Mutating a minibinder against a Thoeris ThsB protein

The target is a bacterial Thoeris protein, a ThsB TIR-like domain-containing protein.

Target sequence: MAANVFVSYDHDDQKQVGGFRLLKNNPKHPLDFHDHSLKEPVTGRSGKSIKYPPSDPRSKPVRDEILKKFDRCSKLVVLIGDGTHKSDWVEWEINTFFKMKKELSGENTWKRIRGMTLKGSDQATIPSALLNQSTKVLAWDPEALDKWLDQDPDA

Starting binder sequence: NPFGSPGRKKLWEAAFDFGEWLVANGFTAEEIWKLSDEEIIELFREFLRKYFTEEEYEFYMSFFQ

Every structure and binding outcome described here comes from computation rather than experiment.

The starting binder is the reference for the first mutant, which combines Trp12Ala, Phe16Gln, Gly19Tyr and Trp33Asp. Trp12 packs against target Leu23, Pro142, Leu145 and Leu149, Phe16 against target Phe20 and Trp140, and Trp33 against target Arg21 and Phe33. Gly19 only grazes the target. If these mutations are engineered into the binder, the target is predicted to find it a looser partner. The mutant cannot be placed with confidence. Stripping out aromatic rings probably leaves hydrophobic surface uncovered, although no single mutation can be blamed.

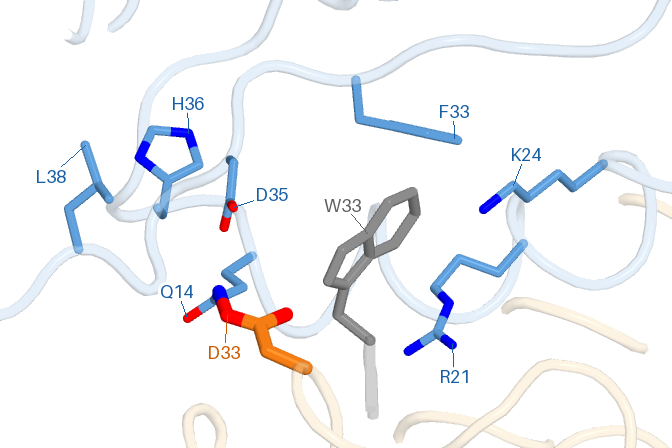
Trp33Asp is shown near target Arg21 and Phe33, with the old side chain in gray, the new one in orange and target residues in blue. The close-ups each come from a single predicted structure, whose polar contacts are dashed; only those that persist from model to model count as bonds in the text.

The next mutant carries Ala15Asp, Phe16Leu, Ala29Ser and Ile32Leu. Ala15 rests on target Gly19 and Leu23, Phe16 on the target's aromatic pair, Ala29 on target Gln14, and Ile32 on target Val17, Gly18 and Arg21. This combination weakens predicted affinity, and no reliable pose emerges. Burying an aspartate against a nonpolar helix face is one plausible cost.

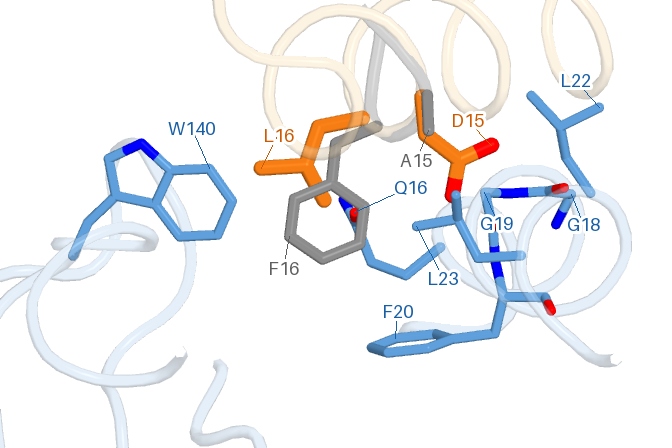
Ala15Asp and Phe16Leu are overlaid on the reference pose near target Gly19, Phe20, Leu23 and Trp140.

Glu13Asp shortens a side chain in the binder's first helix that only brushes target Pro142. The mutation has a roughly neutral influence on modelled binding. Asp13 hydrogen-bonds to target Trp140, and binder Trp33 picks up target Lys39, but these contacts bring no clear benefit. The reference keeps Glu13.

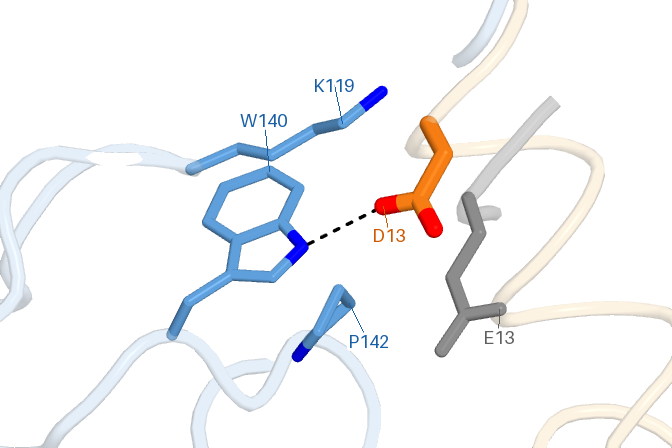
Glu13Asp is shown beside target Lys119, Trp140 and Pro142.

Ala15Gln is paired with Glu30His. Ala15 lies against target Gly19 and Leu23, whereas Glu30 has no lasting target contact. Against the reference, this mutant likely loses on predicted binding, and its pose is uncertain. Position 15 is the stronger suspect: a target glycine lets two helices approach closely, leaving little room for glutamine.

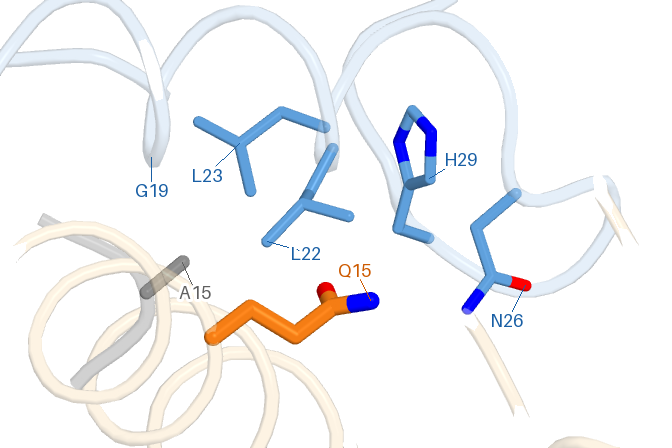
Ala15Gln is shown facing target Gly19, Leu22 and Leu23.

Ala15Met and Ile32Leu alter the residues lying over target Gly19 and Gly18, respectively. Computed affinity decreases, and no dependable pose is found. Acidic, polar and hydrophobic replacements of Ala15 have now all accompanied losses. Since all are larger than alanine, crowding is a consistent explanation, though none is tested alone.

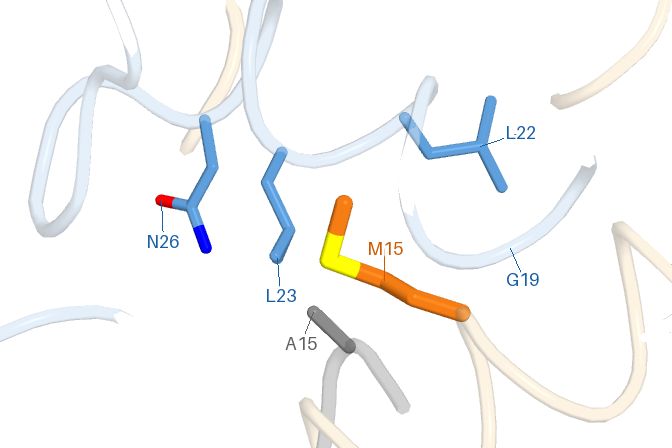
Ala15Met is shown near target Gly19, Leu22, Leu23 and Asn26.

Arg8Lys changes a binder loop residue that forms a salt bridge with target Asp146 and packs against the like-charged target Lys28. With this mutation applied, predicted binding is reduced, and the binder's placement becomes uncertain. Charge is conserved, so the reach or forked hydrogen-bonding geometry of arginine may be what matters.

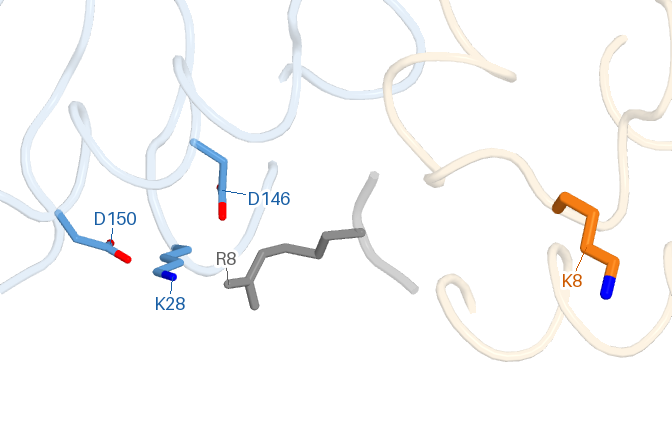
Arg8Lys is overlaid on the reference pose near target Lys28, Asp146 and Asp150.

Asp37Thr, in the binder's third helix, replaces a residue that forms a salt bridge with target Arg21 and a hydrogen bond with target Asn25. Given this mutation, the target is expected to find the binder a tighter partner. Thr37 barely reaches Asn25, but the backbone of binder Ile32 now hydrogen-bonds to Arg21. Binder Lys34 also meets target Leu38, and binder Phe64 meets Asn25. Releasing Arg21 from an exposed salt bridge may let it settle against the binder's backbone. This mutant becomes the reference.

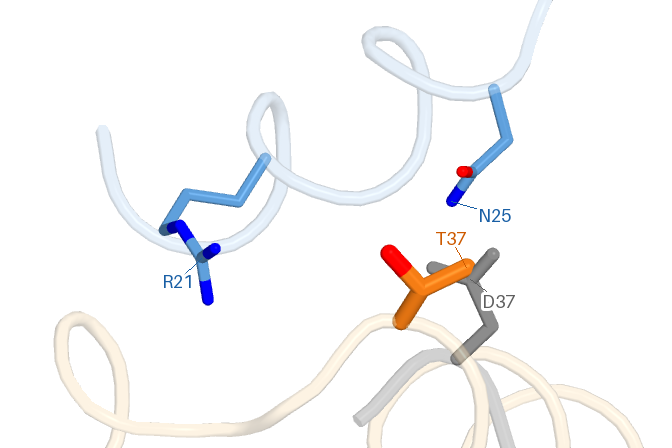
Asp37Thr is shown beside target Arg21 and Asn25.

Phe16Glu, Ala29Val, Ile32Lys and Thr37Val are introduced together. In the reference, Phe16 contacts target Phe20, Lys119 and Trp140, and Ala29 contacts target Gln14 and Lys15. Ile32 covers target Gly18 while its backbone binds Arg21, and Thr37 skims target Asn25. The set greatly weakens predicted affinity and yields no trustworthy pose. Placing charges at two nonpolar packing sites is a likely cause.

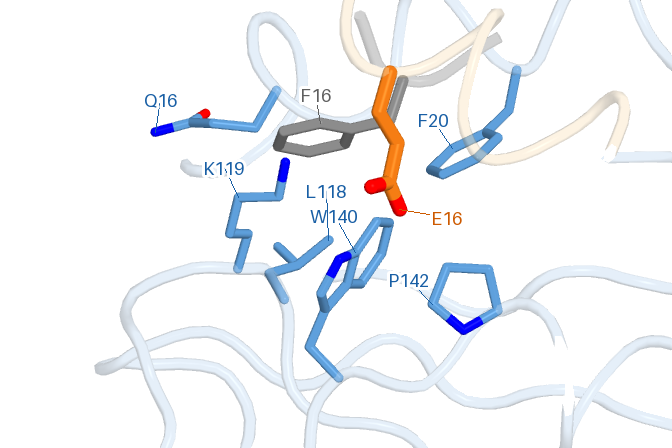
Phe16Glu is overlaid on the reference pose near target Phe20, Lys119 and Trp140.

Another mutant combines Glu13Asn, Gly19Ile, Lys34Asn and Phe64Tyr. Glu13 lightly touches target Lys119 and Pro142, and binder Gly19 just reaches target Gly19. Lys34 lies on target Leu38, and Phe64 on target Leu22 and Asn25. These mutations strongly disfavor modelled binding, and the pose is unresolved. Isoleucine may not fit where the glycines face each other, but its effect cannot be separated from the others.

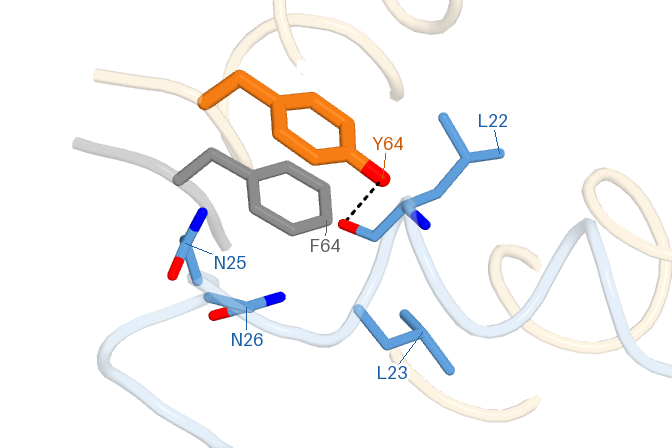
Phe64Tyr is shown near target Leu22, Leu23, Asn25 and Asn26.

Phe16Asp and Ile32Val change the ring that meets target Phe20, Lys119 and Trp140 and the side chain covering target Gly18. Against the reference, the pair is predicted to lose by a wide margin, with no convincing pose. Aspartate cannot supply the broad nonpolar face of phenylalanine, and the shorter valine may loosen packing further.

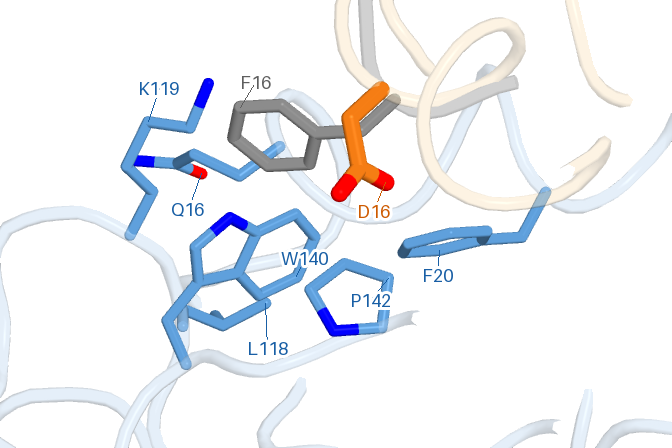
Phe16Asp is overlaid on the reference pose near target Phe20, Lys119 and Trp140.

The next combination is Glu13Arg, Phe16Ala, Ile40Leu and Phe44Leu. Glu13 and Phe16 both lie by target Lys119, with Phe16 also on target Phe20 and Trp140. Ile40 packs on target Arg21, and Phe44 on target Leu22. Computed affinity decreases sharply, and the mutant finds no settled position. Two rings are lost and a positive charge arrives near Lys119, either of which could contribute.

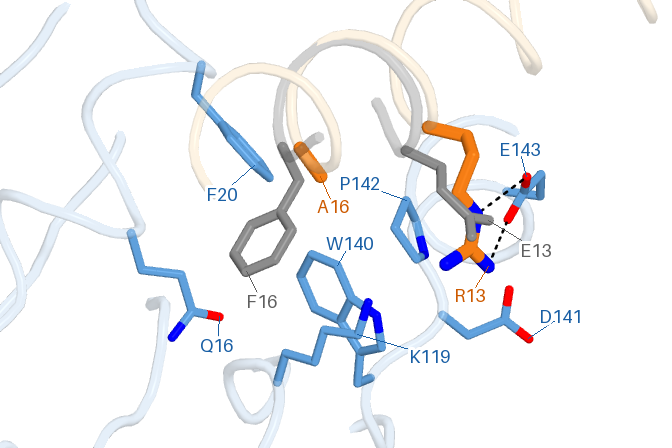
Phe16Ala and Glu13Arg are shown near target Phe20, Lys119, Trp140 and Pro142.

Trp12Phe is combined with Phe64Arg. Trp12 now fills a hydrophobic pocket lined by target Phe20, Leu23, Leu31, Pro142, Leu145 and Leu149, while Phe64 lies on target Leu22 and Asn25. With both applied, predicted binding is greatly reduced, and no firm pose remains. The smaller ring probably underfills the pocket, and arginine is a poor chemical match for Leu22.

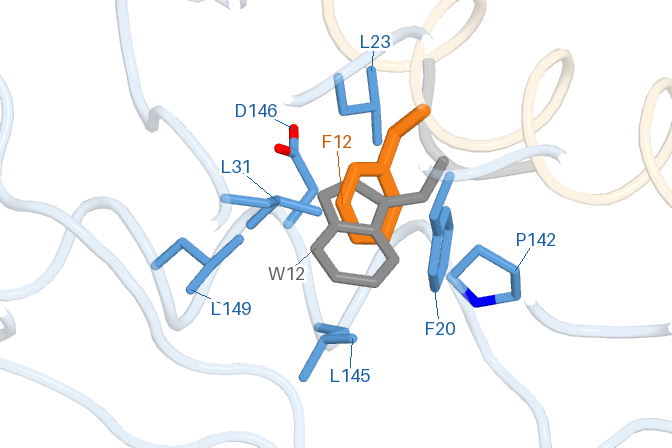
Trp12Phe is shown among target Phe20, Leu23, Leu31, Pro142, Leu145 and Leu149.

Phe64Tyr is now made alone, adding a hydroxyl to the ring that contacts target Leu22 and Asn25. With this mutation engineered in, the target is predicted to find the binder a looser partner. Tyr64 still packs on Leu22 and hydrogen-bonds to its backbone, but the Asn25 contact disappears, as does that between binder Lys34 and target Leu38. The new bond may not repay the cost of taking a polar group out of water.

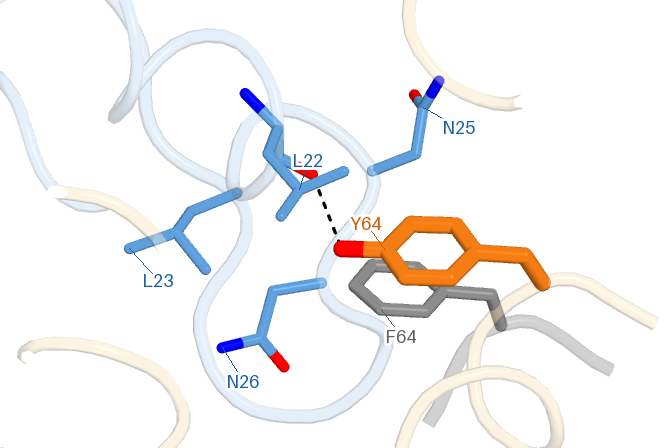
Phe64Tyr is shown beside target Leu22 and Asn25.

Glu20Met and Ile40Leu come next. Glu20 has no persistent target contact in the reference, and Ile40 packs on target Arg21. The pair improves predicted affinity. Met20 and binder Phe16 both gain contact with target Gln16, while Leu40 stays on Arg21. Binder Lys34 leaves target Leu38, and binder Phe64 leaves target Asn25. Extra packing around Gln16 may explain the gain, but neither mutation is isolated. Both pass into the new reference.

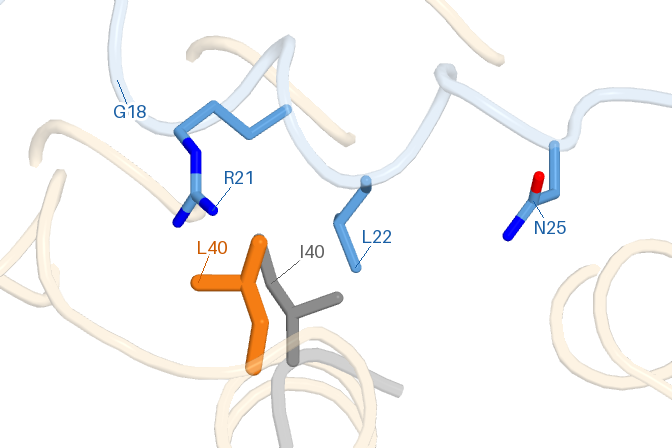
Ile40Leu is shown near target Gly18, Arg21, Leu22 and Asn25.

Phe16Leu, Ile32Arg, Ile41Phe and Phe64His form the following mutant. Phe16 contacts target Gln16, Phe20, Lys119 and Trp140, and Ile32 sits by target Gly18 and Arg21. Ile41 grazes target Leu22, which Phe64 packs against. Together the mutations strongly disfavor computed binding, leaving no credible pose. Arg32 might be repelled by Arg21, and both phenylalanine replacements offer less nonpolar surface.

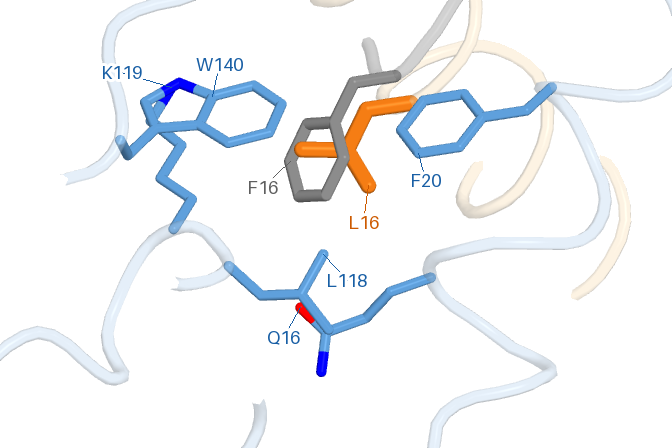
Phe16Leu is shown near target Gln16, Phe20, Lys119 and Trp140.

Lys10Ala is made with Glu46Lys, Phe47Tyr and Lys50Glu. Lys10, in a binder loop, barely meets target Glu143, and the other three, in the third helix, make no steady target contact. Against the reference, this mutant likely wins on predicted binding. Ala10 packs on target Pro142 and Glu143, while the other new residues remain off the interface. A small side chain may let the loop sit closer, though the helix mutations could also help indirectly. All four enter the reference.

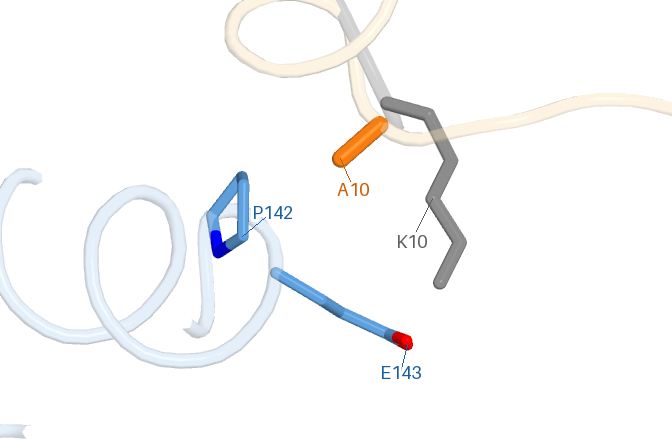
Lys10Ala is shown beside target Pro142 and Glu143.

Leu11Val, Phe16Lys, Phe18Leu and Ile32Val are tested together. Leu11 packs on target Leu23, Phe18 on target Leu22 and Ile32 on target Gly18, while Phe16 spans target Gln16, Phe20, Lys119 and Trp140. Modelled affinity decreases steeply, and the pose cannot be assigned reliably. Three hydrophobic side chains shrink and a lysine lands near Lys119, so poorer packing and repulsion are both plausible. The reference is unchanged.

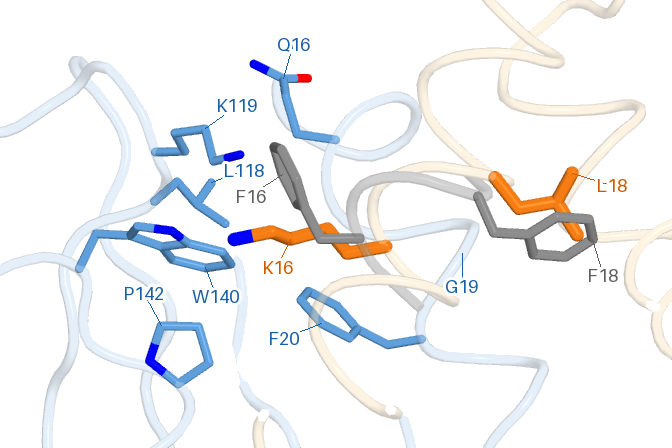
Phe16Lys and Phe18Leu are overlaid on the reference pose near target Gly19, Phe20, Lys119 and Trp140.

The best design overall carries Lys10Ala, Glu20Met, Asp37Thr, Ile40Leu, Glu46Lys, Phe47Tyr and Lys50Glu. It is predicted to bind far better than the starting binder, and its interface is modelled with confidence.

Final binder sequence: NPFGSPGRKALWEAAFDFGMWLVANGFTAEEIWKLSTEELIELFRKYLREYFTEEEYEFYMSFFQ

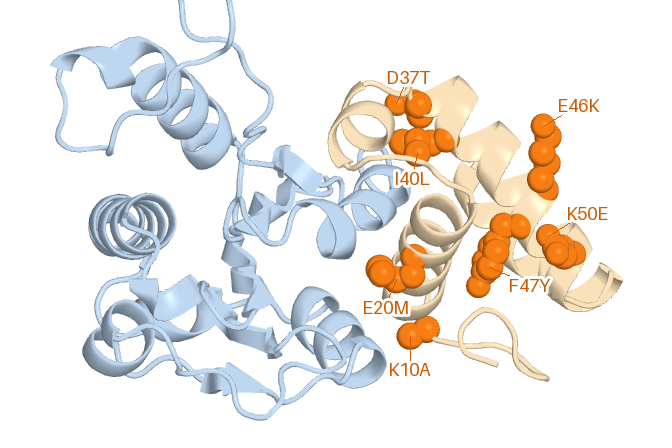
The whole final complex is shown with the target in pale blue, the binder in pale orange and side chains that differ from the start as orange spheres.

The predictions favor a binder that covers the target's helix from Gln14 to Leu23, and the pocket beside it, with well-fitted nonpolar groups. Binder Trp12 fills the pocket, Phe16 lies against target Phe20 and Trp140, and Trp33 spans target Tyr9, Val17, Gly18, Arg21 and Phe33. Binder Phe18, Leu40, Phe44 and Phe64 surround target Leu22, while Leu11 covers target Leu23. Small residues appear to suit binder positions 15 and 19, and isoleucine position 32. Much of this is inferred from combined mutations, so individual contributions remain uncertain.

At the edges, the models place binder Glu13 and Asp17 in salt bridges with target Lys119, and offer target Arg21 the backbone of Ile32 and Leu35. They prefer threonine to aspartate at binder position 37, and the gains also include Ala10 and Met20. Arginine outperforms lysine at position 8, although neither Arg8 nor Met20 holds a steady contact in the final model. The predictions discourage shrinking or charging the central aromatic residues, enlarging Ala15, and making Phe64 more polar, even when that creates a hydrogen bond.